Interviewer: What is the target?

Designer: An integron-associated effector binding domain protein from Secundilactobacillus paracollinoides, possibly just one domain of it. The site combines helices, strands and loops, and the binder is a nanobody.

Interviewer: Here is the target: MFEKEFLTMTPYKIETRDAFTVYAIGTQLSLGNHDFSAIFKEKRTFEKQLKDDGIQAKLDAGATSDLHYAINESYHHKMMYYLGVDADHALTGDEAGRLIEFPAGPYLVVPHAAADVDTLRNELSGTTFGDIIGRLEGYAYVGGPNAVAETGTNDQGLVTGEMLVPLVEQ

And the starting nanobody: QVQLVESGGGLVQPGRSLRLSCAASGYVLAFLFVAWYRQAPGKQRELVASISDDGGTDYADSVKGRFTISRDNGKNTVYLQMNSLKPEDTAVYYCNVVLQNYWGQGTQVTVSS

Co-folded model of the target and the binder:
Amino acid sequence: MFEKEFLTMTPYKIETRDAFTVYAIGTQLSLGNHDFSAIFKEKRTFEKQLKDDGIQAKLDAGATSDLHYAINESYHHKMMYYLGVDADHALTGDEAGRLIEFPAGPYLVVPHAAADVDTLRNELSGTTFGDIIGRLEGYAYVGGPNAVAETGTNDQGLVTGEMLVPLVEQ
Amino acid sequence: QVQLVESGGGLVQPGRSLRLSCAASGYVLAFLFVAWYRQAPGKQRELVASISDDGGTDYADSVKGRFTISRDNGKNTVYLQMNSLKPEDTAVYYCNVVLQNYWGQGTQVTVSS
Repeated sequence: MFEKEFLTMTPYKIETRDAFTVYAIGTQLSLGNHDFSAIFKEKRTFEKQLKDDGIQAKLDAGATSDLHYAINESYHHKMMYYLGVDADHALTGDEAGRLIEFPAGPYLVVPHAAADVDTLRNELSGTTFGDIIGRLEGYAYVGGPNAVAETGTNDQGLVTGEMLVPLVEQ
Repeated sequence: QVQLVESGGGLVQPGRSLRLSCAASGYVLAFLFVAWYRQAPGKQRELVASISDDGGTDYADSVKGRFTISRDNGKNTVYLQMNSLKPEDTAVYYCNVVLQNYWGQGTQVTVSS
């Protein structure tokens, strides 16, 4: 496990993780004339639709943990967003469903707490990809699924979670 | 703390070419979804071209056949080759890894006689 000293501004660590699998439902993000606030609205609308259609309940019922994952990935020439749970098999029959494998190896892990899950996801994505990842020495992000795992609520009532980014050694 | 740096813009006459560059640290752009956007005065920012994790490319209709997005594995740089430039291509051009929640300064392209 590796931790950089000058990250006193935003704590992170690099941890070796075993491979794990998330069953998730995906949607393609619209990247045309939109800014990131429009992309954020698309993500919220997608999450609401999964809840309203009863799909999130099916995911929760079959999950092997209480973790909820929000996943970004460039996949088959599209910028994709997925919402999912720990599982080793499909939990729904949706065409948009996918078993996503997170590889074994080093991960950038960024813990955070925020007032709500949307703020948690936005701040983790911005801090991780807008600041921390450019400072890594000896590691790089080469693509693949990256996730915010929602982990619970702390004693201050804040939603907790962590960003998980698979890395390669350079 | 500059993650992506755009360069290569300038003032050119219609019909000429420019090559824009997007360089990064901490990312290996060769395997990421990288996109060029542009913003003309008084307009919203629009997607111009993208290159996906496996090298697939896509283009806005207004630039298809004239612009080519590419990357150089050895230099960790993504390029936008802009041929047959028109006054309508005048804009500030930005590169972005779509997961990044910030815009850089961009590079100005001005096509004018």

How should we read the results?

Designer: Every structure and binding effect comes from evaluating computer models, and nothing is measured. Numbering is sequential along each chain, with no antibody scheme. Each candidate carries swaps in the binder and is compared with the reference, the best design so far.

Interviewer: Do serine 52 to leucine and leucine 99 to asparagine weaken or strengthen the grip?

Designer: They are predicted to weaken it. In CDR2, Ser52 hydrogen-bonds to target His77, while Leu99 in CDR3 rests against target Asn72, Met79 and Phe129. The candidate has no reliable pose, and either swap could be responsible.

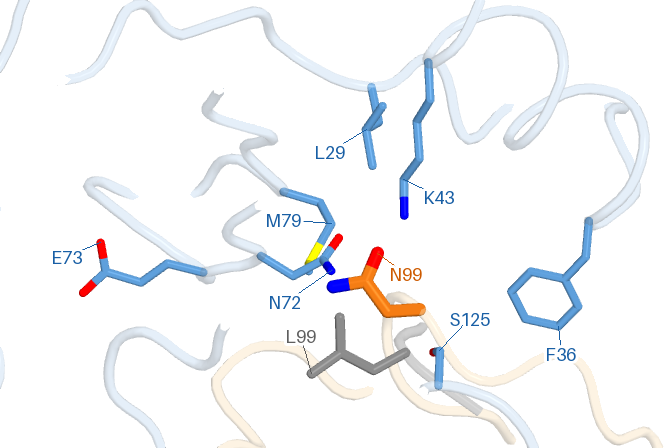
Leucine 99 to asparagine, overlaid on the earlier pose near target Asn72 and Met79, with the old side chain gray, the new orange and target residues blue. The close-ups each come from a single predicted structure, whose polar contacts are dashed; some don't hold up in repeat predictions, and the text doesn't count them.

Interviewer: Does serine 52 to valine alone enhance binding?

Designer: No, it reduces predicted binding. Valine lacks a hydroxyl to bond with target His77, which may matter, though the pose is too uncertain to tell.

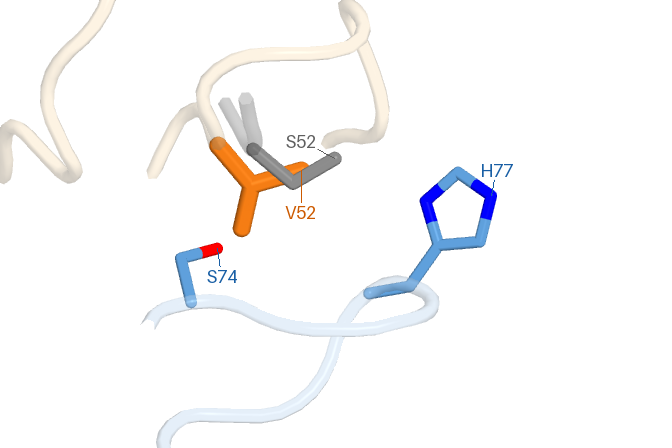
Serine 52 to valine, with target Ser74 and His77.

Interviewer: Does binding survive glycine 26 to aspartate with phenylalanine 33 to tryptophan intact?

Designer: No, it is predicted to weaken. Both sit in CDR1, where Gly26 skims the target and Phe33 nestles among target Leu31, Ser74, Lys78 and Met79. Added charge or bulk might fit poorly, but no dependable pose emerges.

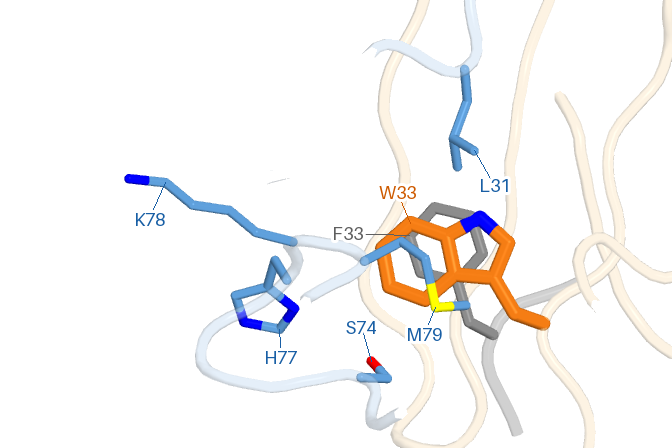
Phenylalanine 33 to tryptophan, with target Leu31, Ser74, Lys78 and Met79.

Interviewer: What do glycine 26 to methionine and valine 98 to tyrosine do to affinity?

Designer: They lower it in the model. Val98 in CDR3 lies against target Leu31 and Met79. Both replacements are bigger, so crowding is plausible, but their placement is unresolved.

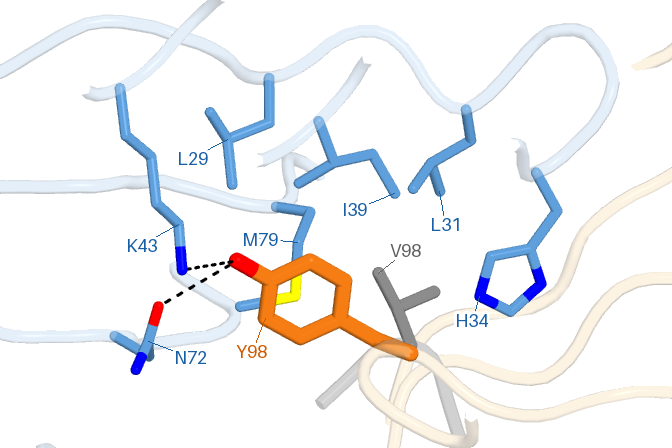
Valine 98 to tyrosine, with target Leu31 and Met79.

Interviewer: Is the grip stronger or weaker with tyrosine 27 to glycine and serine 52 to glutamine?

Designer: Weaker, by prediction. Tyr27 in CDR1 leans on target Phe129 and Ile133 and hydrogen-bonds to the Phe129 backbone. Glycine removes that side chain, but Ser52 changes too, and without a trustworthy pose the effects are inseparable.

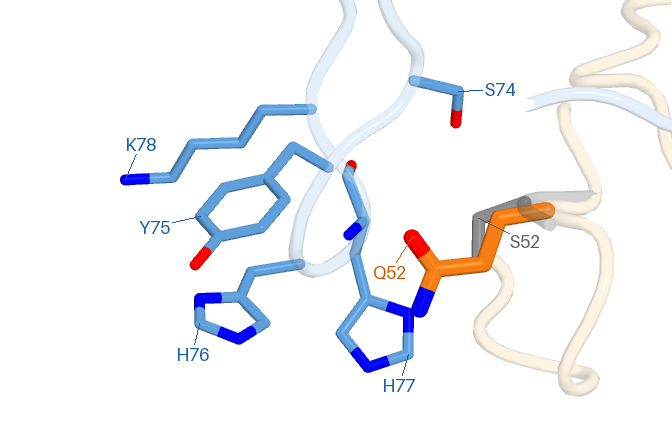
Serine 52 to glutamine, overlaid on the earlier pose near target Ser74 and His77.

Interviewer: Does valine 98 to asparagine enhance binding?

Designer: Yes, it enhances predicted binding, and becomes the reference. Where valine touched target Leu31 and Met79, asparagine hydrogen-bonds to target Tyr141. The binder's Leu99 picks up the Leu31 contact, although its Phe33 loses target Ser74. A compact amide apparently satisfies a polar partner while its neighbour covers the greasy one.

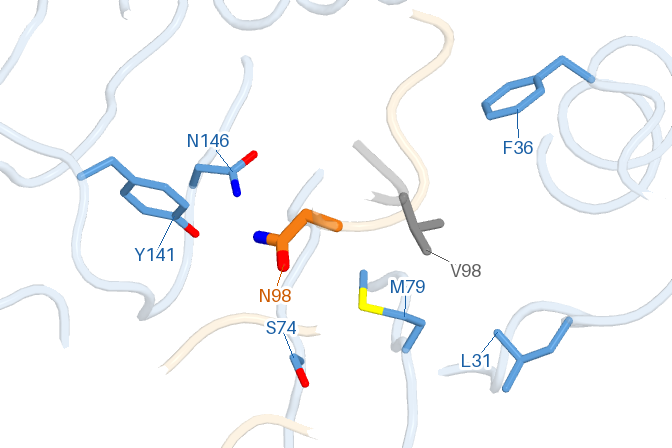
Valine 98 to asparagine, with target Leu31, Met79 and Tyr141.

Interviewer: Does binding survive aspartate 53 to glutamate with tyrosine 102 to methionine?

Designer: Yes, it is predicted to improve, and both swaps carry forward. Glu53 in CDR2 keeps aspartate's hydrogen bond to target Ser74, adding contact with Tyr75 and bonds to the backbone of His76 and His77. Met102 in CDR3 covers target Gly130, as tyrosine did. Glutamate's reach may help, but the swaps come together.

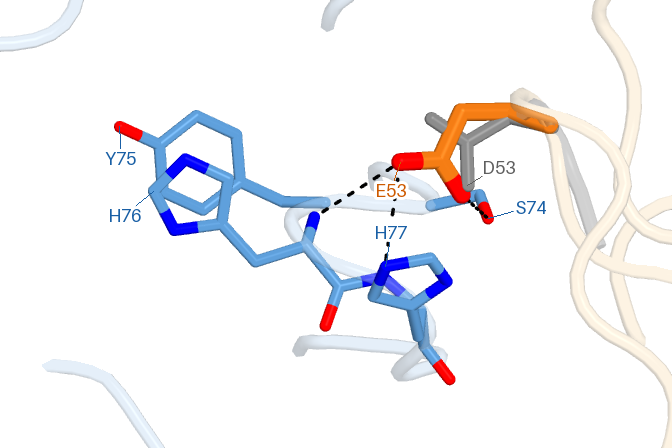
Aspartate 53 to glutamate, with target Ser74, Tyr75, His76 and His77.

Interviewer: What does glycine 26 to isoleucine do to affinity?

Designer: It lowers computed affinity. In this reference, Gly26 forms a backbone-to-backbone hydrogen bond with target Tyr141. Isoleucine trades that for contact with target Ile133 and Gly134, and the binder's Gln3 loses Gly134. A side chain here probably hinders the backbone's close approach.

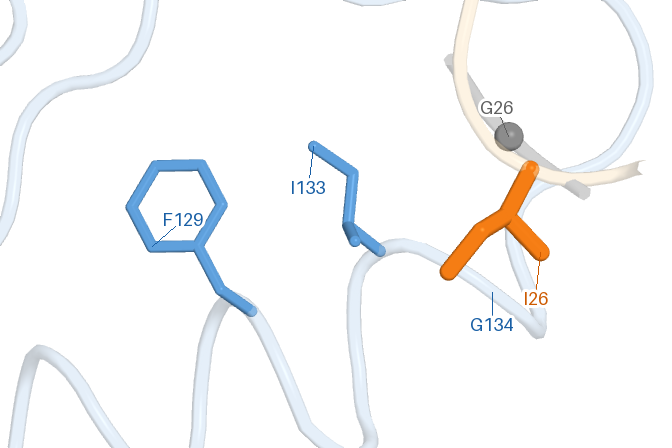
Glycine 26 to isoleucine, with target Phe129, Ile133 and Gly134.

Interviewer: Do glycine 26 to phenylalanine and serine 52 to arginine tighten or loosen the grip?

Designer: They loosen it greatly in the prediction, leaving no convincing pose. Large side chains replace small residues that bonded to target Tyr141 and His77, so either could disrupt the fit.

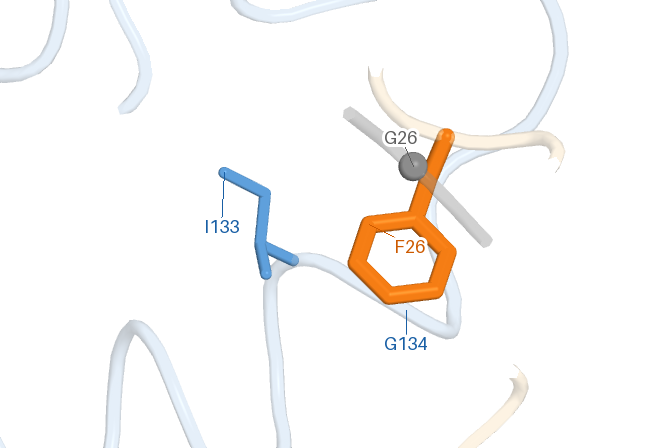
Glycine 26 to phenylalanine, with target Ile133 and Gly134.

Interviewer: Does serine 52 to valine enhance binding on the present reference?

Designer: No, predicted binding drops again. Valine still touches target His77, but without the hydrogen bond. Next door, the binder's Glu53 loses its packing against target Ser74 and Tyr75 and its bond to the His76 backbone. Serine seems to help seat its neighbour.

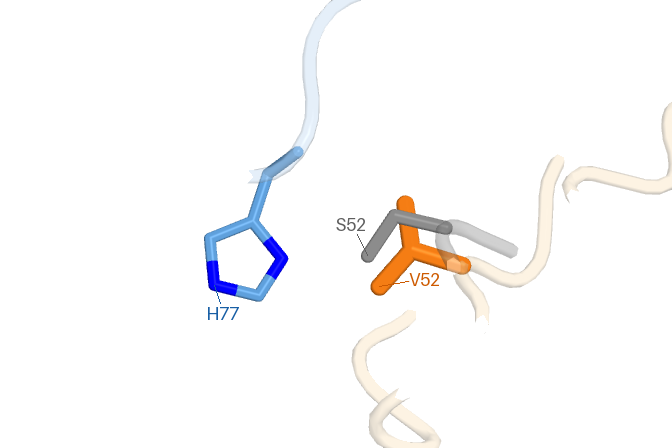
Serine 52 to valine, with target His77.

Interviewer: Does binding come through glycine 56 to serine intact?

Designer: Yes, it is predicted to be about the same. Either residue at this CDR2 position only grazes target His77. The reference keeps glycine.

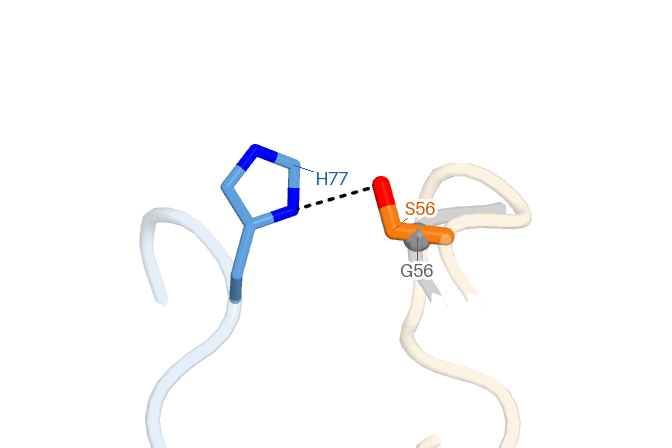
Glycine 56 to serine, with target His77.

Interviewer: What happens to affinity with glycine 26 to tyrosine and valine 28 to leucine?

Designer: Modelled affinity falls. Gly26 and Val28 both pair their backbones with target Tyr141, and the candidate loses those bonds. Tyr26 instead lies against target Gly134 and bonds to its backbone, while Leu28 gives up valine's contact with target Val142. The new contacts appear to be poor compensation.

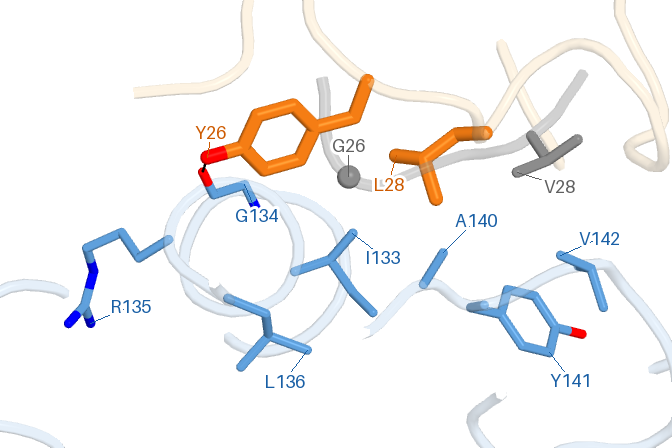
Glycine 26 to tyrosine and valine 28 to leucine, with target Gly134, Tyr141 and Val142.

Interviewer: Does leucine 32 to serine weaken or strengthen the grip?

Designer: It sharply weakens the predicted grip, and the pose becomes uncertain. Leu32 in CDR1 sits against target Tyr141. Serine is presumably too small and polar to cover that ring.

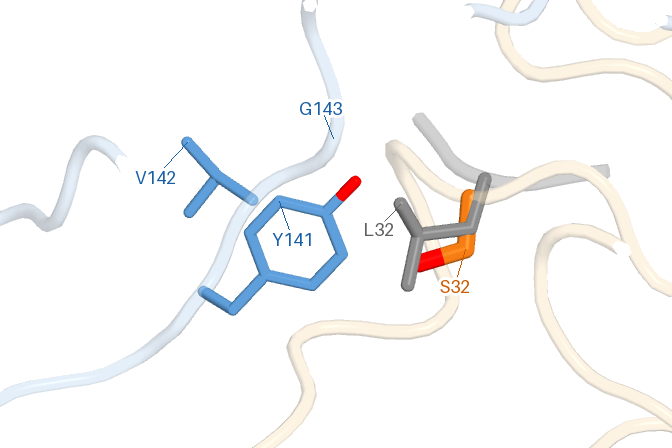
Leucine 32 to serine, with target Tyr141, Val142 and Gly143.

Interviewer: Do valine 28 to isoleucine and asparagine 101 to glycine enhance binding?

Designer: Yes, predicted binding is far better, making this the reference. Ile28 keeps the backbone bond to target Tyr141 and the Val142 contact, and adds Ala140. In CDR3, Asn101 rested on target Phe36, which glycine merely brushes. The binder's Gln100 now meets target Asn72 and hydrogen-bonds to Asn146, and its Phe33 regains Ser74, though Gln3 and Leu99 give up contacts. Isoleucine may fill space while glycine lets CDR3 settle, but neither is tested alone.

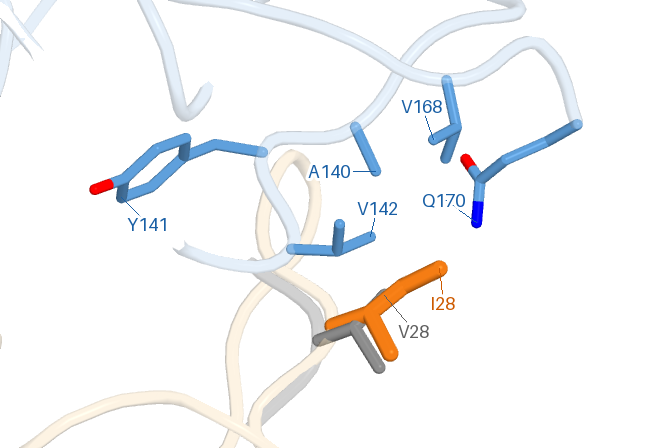
Valine 28 to isoleucine, with target Ala140, Tyr141 and Val142.

Interviewer: Does binding survive leucine 99 to phenylalanine intact?

Designer: No, it weakens in the model. Leucine touches target Leu29, Leu31 and Met79, while phenylalanine exchanges Leu31 for Gly32 and Ile39. The binder's Phe33 and framework Leu47 also lose target Leu31, and framework Tyr37 loses its bond to that residue's backbone. Despite gains elsewhere, the ring seems to disturb a shared anchor.

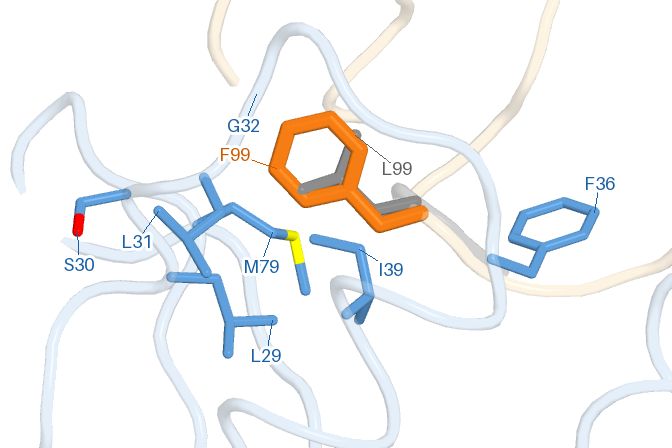
Leucine 99 to phenylalanine, with target Leu29, Leu31, Gly32, Ile39 and Met79.

Interviewer: What do tyrosine 27 to serine and glycine 101 to serine do to affinity?

Designer: They lower predicted affinity greatly. Tyr27 bonded to the target's Phe129 backbone and lay against Phe129, Ile133 and Tyr141, whereas Ser27 makes no lasting contact. Ser101 only skims the target, and the binder's Glu53 loses its backbone bonds to target His76 and His77. I suspect the missing ring, but both swaps may contribute.

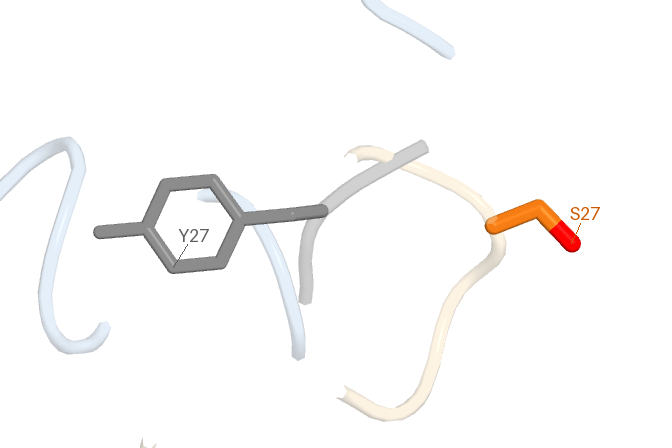
Tyrosine 27 to serine, with the old binder overlaid on the new pose and no target residue near enough to draw.

Interviewer: Is the grip stronger or weaker with phenylalanine 33 to glutamate?

Designer: Much weaker, as modelled. Phenylalanine spans target Leu31, Ser74 and Met79, while glutamate keeps only Leu31. The binder's Leu32 also loses target Val142, which its Phe31 picks up. A charge probably suits this largely hydrophobic patch poorly.

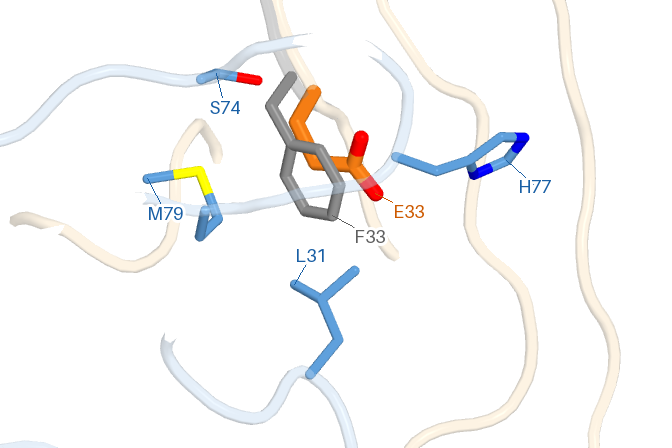
Phenylalanine 33 to glutamate, with target Leu31, Ser74 and Met79.

Interviewer: Do glutamate 53 to aspartate and methionine 102 to tyrosine enhance binding?

Designer: No, restoring these starting residues reduces predicted binding. Asp53 keeps glutamate's partners and adds a bond to target Ser74. Tyr102 retains target Gly130 and trades Phe2 for Gly126 and hydrogen bonds to Thr127, while the binder's Phe33 loses Ser74. With so much gained, the contacts don't readily explain the drop.

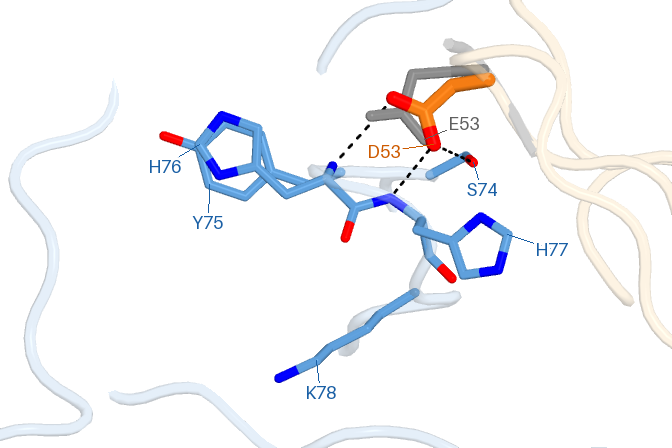
Glutamate 53 to aspartate, with target Ser74, Tyr75, His76 and His77.

Interviewer: Which design is best overall?

Designer: The one carrying Ile28, Glu53, Asn98, Gly101 and Met102. It is predicted to bind far better than the start, with a confidently modelled interface: QVQLVESGGGLVQPGRSLRLSCAASGYILAFLFVAWYRQAPGKQRELVASISEDGGTDYADSVKGRFTISRDNGKNTVYLQMNSLKPEDTAVYYCNVNLQGMWGQGTQVTVSS

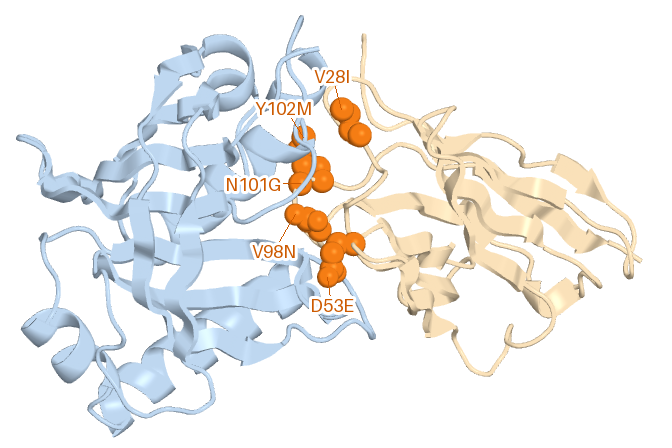
The whole final complex, with the target pale blue, the binder pale orange and side chains differing from the start as orange spheres.

Interviewer: What does this target want from a binder?

Designer: The predictions favor a CDR1 whose backbone lies close to target Tyr141, with glycine at 26 and isoleucine at 28. They also favor an aromatic at 27 against target Phe129 and Ile133, and leucine at 32 over target Tyr141 and Val142.

Around target Leu31 and Met79, they favor binder Phe33 and Leu99, supported by framework Tyr37 and Leu47. Polar partners matter too: Asn98 for target Tyr141, Gln100 for target Ser125 and Asn146, and a small Ser52 beside Glu53 for the target's stretch from Ser74 to His77. Ile28 with Gly101, and Glu53 with Met102, are supported only as pairs.

The predictions argue against bulk at binder positions 26 and 52, serine at 32, charge at 33 and a ring at 99. Extra contacts tend not to pay when they displace backbone hydrogen bonds or the packing that neighbouring residues share.